Changing a minibinder against a Bacillaceae thioredoxin

The starting design was an 82-residue minibinder that lay with its first two helices against a mostly helical face of thiol reductase thioredoxin, from Bacillaceae. Every structure and outcome described here is a computational prediction, and none comes from an assay.

Target sequence: MQEWTEEIVNENINKEGYRFLYFYTPLCGTCQLAKKMLEVSEKVLPDVNIGVANLNYMPNKASEFKIESVPCLLILKDGKLEEKVYAFHSVENIIGKLGSYESALR

Starting binder sequence: MDPIEEFWELLEYYIEEEDFEMALEVVKAMFLYAKYNGKRISPELERLKRELKEALRRGDEEDFKELVREFFEAFREEFEDQ

The predicted pose of the binder on its target:
Amino acid sequence: MQEWTEEIVNENINKEGYRFLYFYTPLCGTCQLAKKMLEVSEKVLPDVNIGVANLNYMPNKASEFKIESVPCLLILKDGKLEEKVYAFHSVENIIGKLGSYESALR
Amino acid sequence: MDPIEEFWELLEYYIEEEDFEMALEVVKAMFLYAKYNGKRISPELERLKRELKEALRRGDEEDFKELVREFFEAFREEFEDQ
Repeated sequence: MQEWTEEIVNENINKEGYRFLYFYTPLCGTCQLAKKMLEVSEKVLPDVNIGVANLNYMPNKASEFKIESVPCLLILKDGKLEEKVYAFHSVENIIGKLGSYESALR
Repeated sequence: MDPIEEFWELLEYYIEEEDFEMALEVVKAMFLYAKYNGKRISPELERLKRELKEALRRGDEEDFKELVREFFEAFREEFEDQ
């Protein structure tokens, strides 16, 4: 997974198709586990590319997307927020959710 | 890099970090990877996954590590033979 600056985040959230953006903060105790789950899940879904962003560097994104806590995965389609995911319990659940949204399986 | 070898690198990494919960998550991901590639999952691989879960529940780290090696070898052989 690639770390994104705010500029890269702004460029990607408005693109056509599905976009996946994972927010964390350094003081978040559960964010490392969520990141591990997403990294493993990305290996199964070759057309899913998840951006990673530190919310402390772009705090306005919290209000823009109404992010209530971290870890948080945003799923966007054609510039519109489709879902916010706060639960990262298993790779099976994550892969099932990402695969249902992403046309990468086409 | 060969996606199957990438899974082995993840398994080795998490075993070295003593993160056996994540090693089991990699095993679960490999099952889905096989499914997405149209590969069948043998009863032996299902048995090995059950034994991995049991070893983790018992805290038997040496058995878990040996089962991971056995699982990966069987997975790779079966995946490549289909």

From the binder's first helix, E6 formed a salt bridge with target K43, F7 rested against target K43 and V44, and Y14 lay along target K36. That lysine also paired with D19 in the binder's loop. On the second helix, M22 met target K36 and M37, while E25 touched target M37 and V91 and hydrogen-bonded to the V91 backbone. Farther along, binder V26 met target V40, K28 met E92, L32 met E92 and I95, Y33 met V44, and Y36 covered V44, L45 and I95. Each step changed binder residues in the running best, which at first was this design.

The first step, E25D, came out far behind in the prediction. Aspartate keeps glutamate's charge but is one carbon shorter. It still touched target V91, but lost the backbone hydrogen bond and the contact with target M37, which suggested that reach mattered at this spot on the second helix.

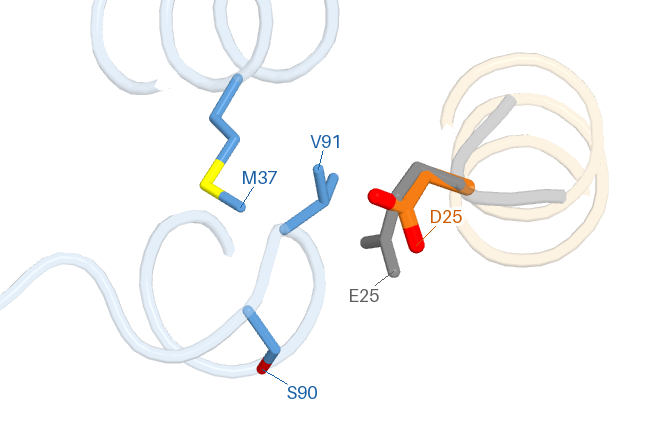
E25D near target M37, S90 and V91, with the old side chain gray, the new one orange and target residues blue. The close-ups each come from a single predicted structure, whose polar contacts are dashed; the description keeps to bonds found in a majority of the models.

With Y14D, computed binding went down sharply. The tyrosine ring had lain along target K36, whereas aspartate made no lasting contact, and binder E25 also lost target M37. An acid near a lysine can look attractive, but this short one apparently could not replace the ring's broad surface.

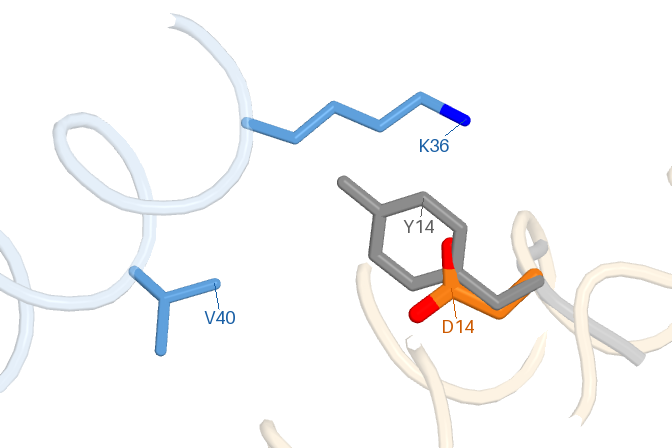
Y14D beside target K36 and V40.

The combination L10I/D19K/E25R/Y36Q fell far behind in the prediction. The model could not place the binder reliably, so there were no new contacts to read. Binder L10 had only grazed target K43, but D19K put a positive charge where an acid had paired with target K36, and the other changes replaced the hydrogen-bonding glutamate and a well-engaged ring. The loss could not be assigned to any one of them.

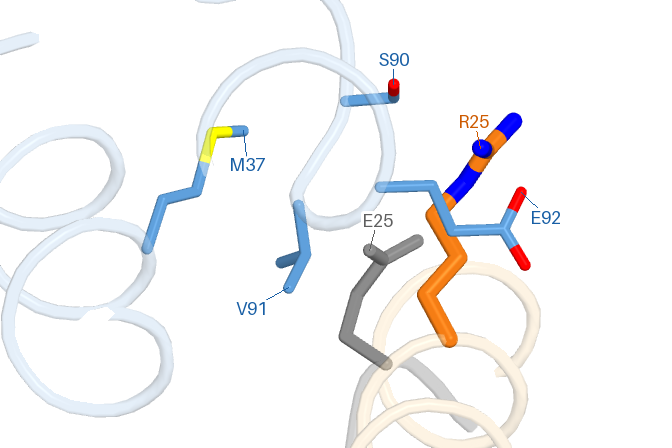
E25R with target M37, S90, V91 and E92.

E25Q came out ahead in the prediction and became the running best. Glutamine kept the contacts with target M37 and V91, including the backbone hydrogen bond, so the contacts alone did not explain the gain. Plausibly, a neutral amide of the same length cost less to bury against hydrophobic residues and avoided repulsion from nearby target E92.

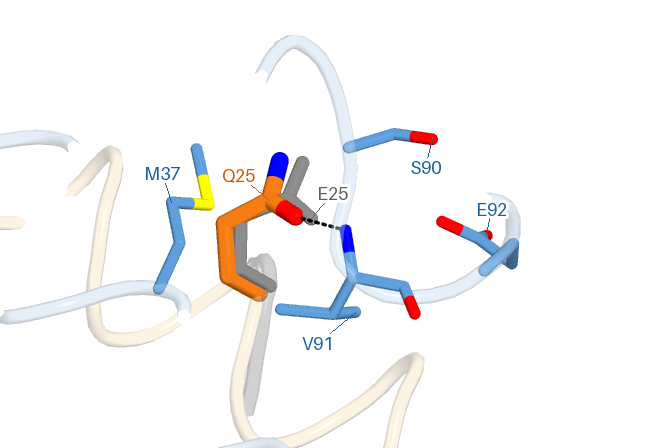
E25Q with target M37, S90, V91 and E92.

Y14R lowered computed binding by a wide margin. Arginine still lay against target K36 and formed a salt bridge with target E39, and binder E17 gained one with K36. However, the arginine's positive charge sat close to that lysine's, and binder M22, Q25 and V26 lost their contacts with target L33, M37 and V40, respectively. The new ion pairs seemed a poor trade for that packing.

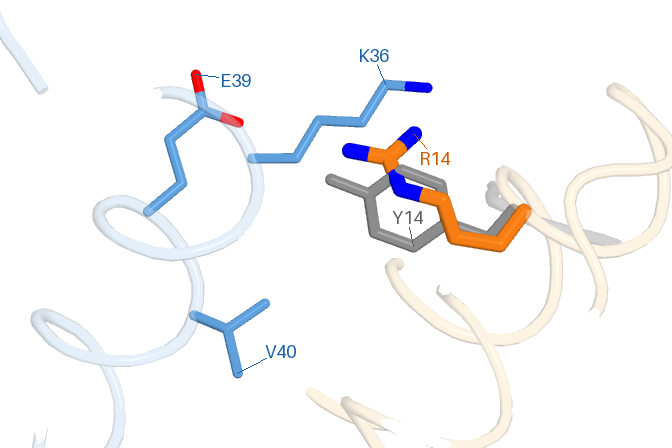
Y14R among target K36, E39 and V40.

Y33R, on the second helix, left the design behind in the prediction. Arginine kept the tyrosine's contact with target V44 and added a hydrogen bond to the target K43 backbone. Binder K28 gained a salt bridge with target E92, while binder Y36 left target V44 and I95 to touch and hydrogen-bond with E102. Again, added polar contacts apparently failed to make up for lost hydrophobic ones.

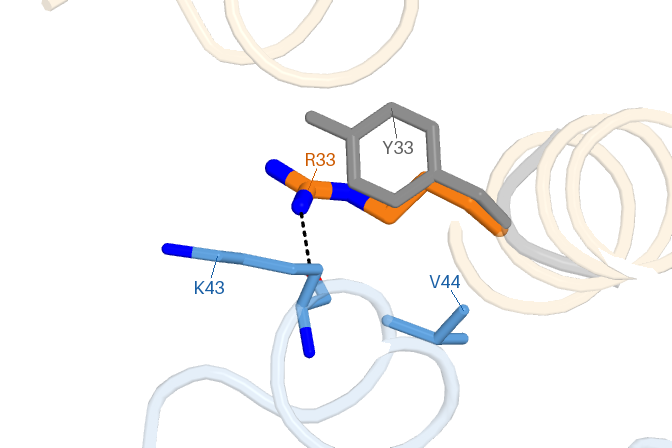
Y33R next to target K43 and V44.

Computed binding dropped steeply with F7Y/Y14R/Q25K/Y33W. No dependable arrangement of the complex emerged. Y14R had already been costly alone. The other changes added a hydroxyl to one ring near target V44, enlarged another, and put a charge on the side chain that bonded to target V91, but their separate effects were unknown.

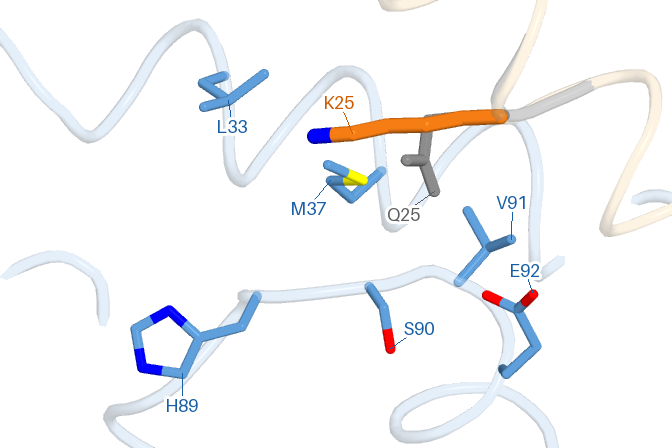
Q25K, with the variant overlaid on the earlier design's pose, near target L33, M37, V91 and E92.

The step L10M/Y14W/M22A/Y36F put the design far behind in the prediction, with its position on the target uncertain. Binder M22 had spanned target L33, K36 and M37, which alanine is too small to do. That made M22A a reasonable suspect, although both tyrosine replacements also altered contacting residues and L10M changed one close to target K43.

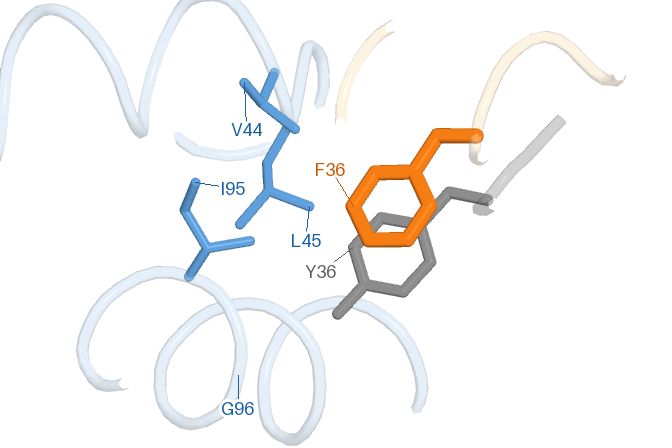
Y36F with target V44, L45, I95 and G96.

For F7Y/M22N, too, computed binding went down a long way. The binder had no trustworthy placement. Both changes brought polar groups to nonpolar contacts, F7Y beside target K43 and V44, and M22N beside target L33, K36 and M37. Burying such groups without hydrogen-bond partners is costly, which may have been the trouble at either site.

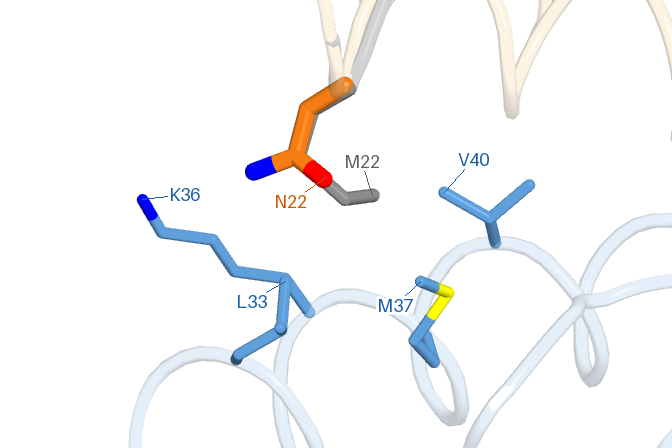
M22N, with the variant overlaid on the earlier design's pose, among target L33, K36, M37 and V40.

Y14M/L32R ranked far behind in the prediction, and the model again failed to settle on a binding position. The pair removed the ring along target K36 and put a charged residue where leucine had met target E92 and I95. Arginine might have suited the glutamate, but would be a less natural neighbor for the isoleucine. Either change could have been responsible.

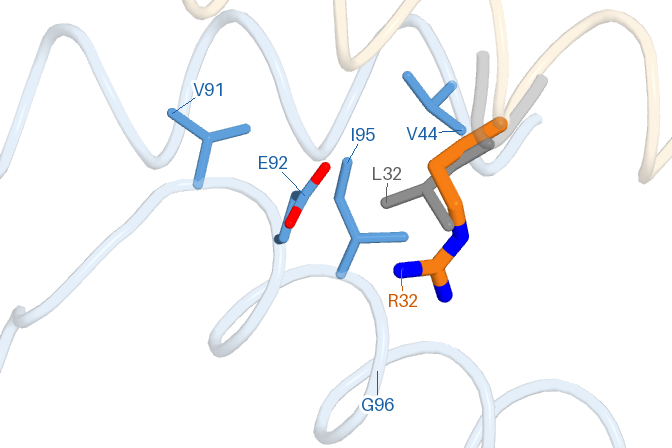
L32R near target V44, V91, E92 and I95.

L10F/E21F raised computed binding, and both changes joined Q25 in the running best. On the first helix, leucine had only brushed target K43, whereas F10 rested against both V40 and K43. On the second, E21 had made no consistent contact, whereas F21 reached target L33 and M37. Binder E6 also drew against K43. Each ring appeared to cover more nonpolar target surface, though their shares of the gain could not be separated.

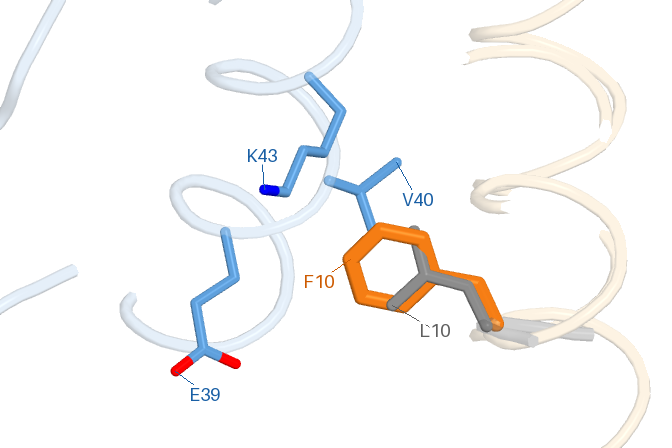
L10F with target E39, V40 and K43.

In the prediction, Q25T/Y33F came out behind. Phenylalanine kept the contact with target V44. Threonine still touched target V91 but lost its backbone hydrogen bond and target M37, and binder M22 lost M37 as well. The resemblance to E25D pointed toward the shorter side chain at position 25, although a cost from removing the tyrosine hydroxyl remained possible.

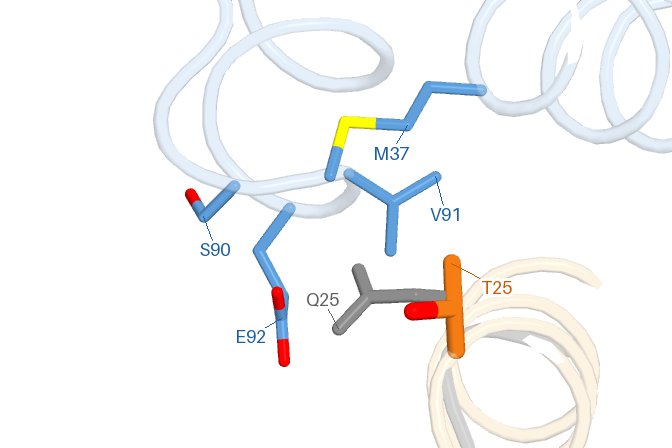
Q25T with target M37, S90, V91 and E92.

At the same positions, Q25V/Y33I sent computed binding far down and left the binder's placement unresolved. Valine's side chain cannot hydrogen-bond to the target V91 backbone, and isoleucine offered no ring to target V44. Both are also beta-branched, which helices tolerate less well, so several explanations fitted.

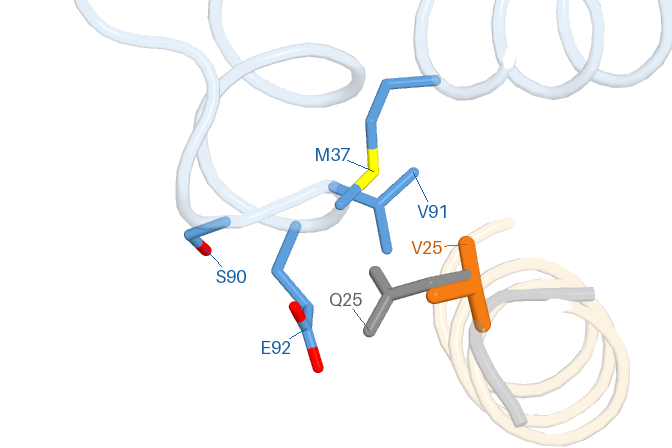
Q25V with target M37, S90, V91 and E92.

L32I finished about level in the prediction, and the running best kept its leucine. Isoleucine preserved the contacts with target E92 and I95 and added one with target V44. The site seemed to accept either shape of this hydrophobic side chain, and the extra contact brought no evident benefit.

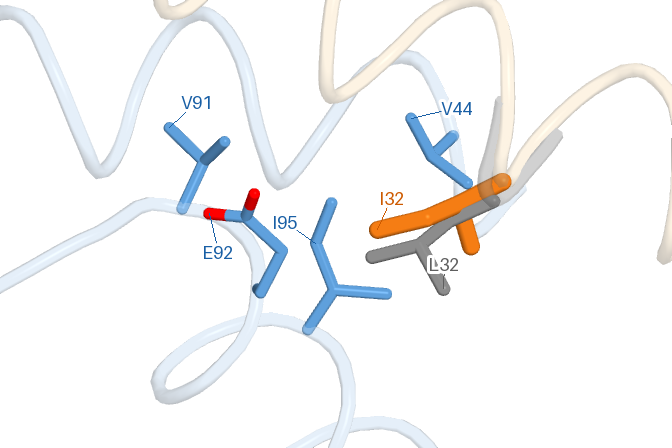
L32I among target V44, V91, E92 and I95.

A large fall in computed binding followed E6N/M22I/Q25M/L32S. The complex was too uncertain for its contacts to be read. The set removed the acid paired with target K43, reshaped the residue against target L33 and M37, gave up the amide bonded to target V91, and put a small polar group by target I95. Any or all of these could have contributed.

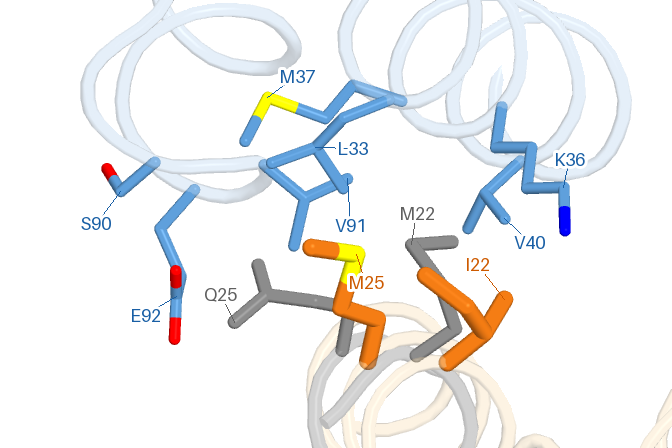
Q25M and M22I near target L33, K36, M37, V40 and V91.

P3V/E18R/L32I/Y36R moved ahead in the prediction, and the whole set entered the running best. Binder R36 exchanged the tyrosine's contacts with target V44, L45 and I95 for a salt bridge with target E102. I32 stayed against target E92 and I95. V3 just grazed target K43, which binder F7 no longer touched, and loop position 18 still made no regular contact. Since L32I alone had been neutral, the new salt bridge was an appealing explanation, but no variant isolated it.

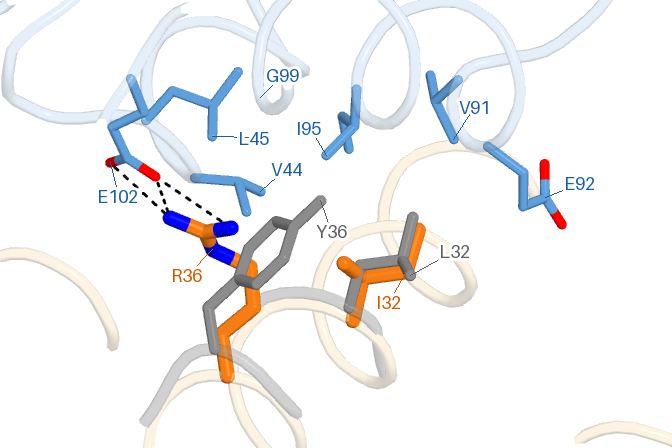
Y36R and L32I with target V44, L45, E92, I95 and E102.

With K28H/I32V/Y33N/R36A, computed binding went down markedly. Histidine stayed against target E92 and added a hydrogen bond to it, valine still met target E92 and I95, and asparagine still touched target V44. Alanine, however, lost the salt bridge with target E102 and made no contact in its place. That loss and the smaller side chains at binder positions 32 and 33 may together have thinned this end of the interface.

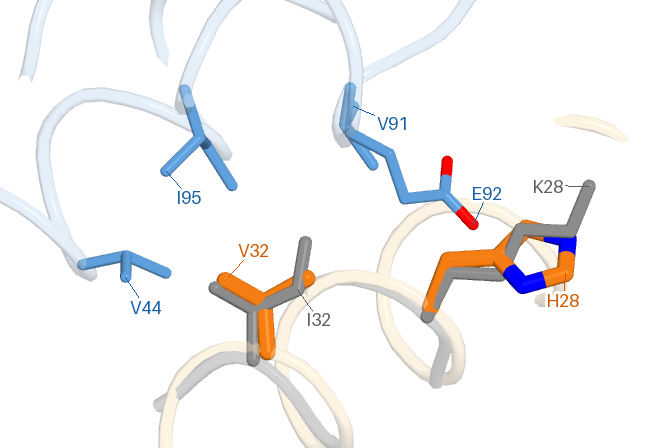
I32V and K28H near target V44, V91, E92 and I95.

The best design overall carried P3V/L10F/E18R/E21F/E25Q/L32I/Y36R. It came out far ahead of the start in the prediction, with a confidently modelled interface.

Final binder sequence: MDVIEEFWEFLEYYIEERDFFMALQVVKAMFIYAKRNGKRISPELERLKRELKEALRRGDEEDFKELVREFFEAFREEFEDQ

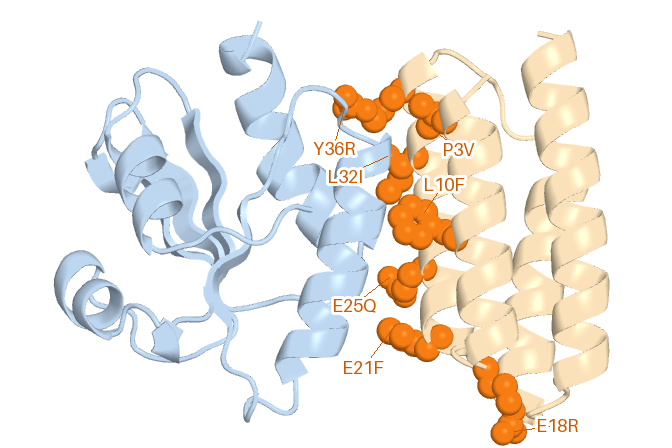
The whole final complex, with the target pale blue, the binder pale orange and side chains that differ from the start as orange spheres.

Taken together, the predictions favored generous nonpolar cover for target L33, M37, V40, V44 and I95. The binder supplied it through aromatic rings at positions 7, 10, 21 and 33, with M22, V26 and either leucine or isoleucine at 32. They also favored tyrosine at binder position 14 along target K36, and glutamine at 25, neutral and long enough to hydrogen-bond to the target V91 backbone. Around this core, the best design matched charges, placing binder E6 by target K43, D19 by K36, K28 by E92 and R36 by E102, though none of these pairings was tested alone.

The predictions argued against shortening binder position 25 and against replacing Y14 with aspartate or arginine, or Y33 with arginine. Replacing M22 also fared poorly, though only ever alongside other changes. On this target, an added polar contact was no assurance of better computed binding, especially when it disturbed the packing around the hydrophobic patch.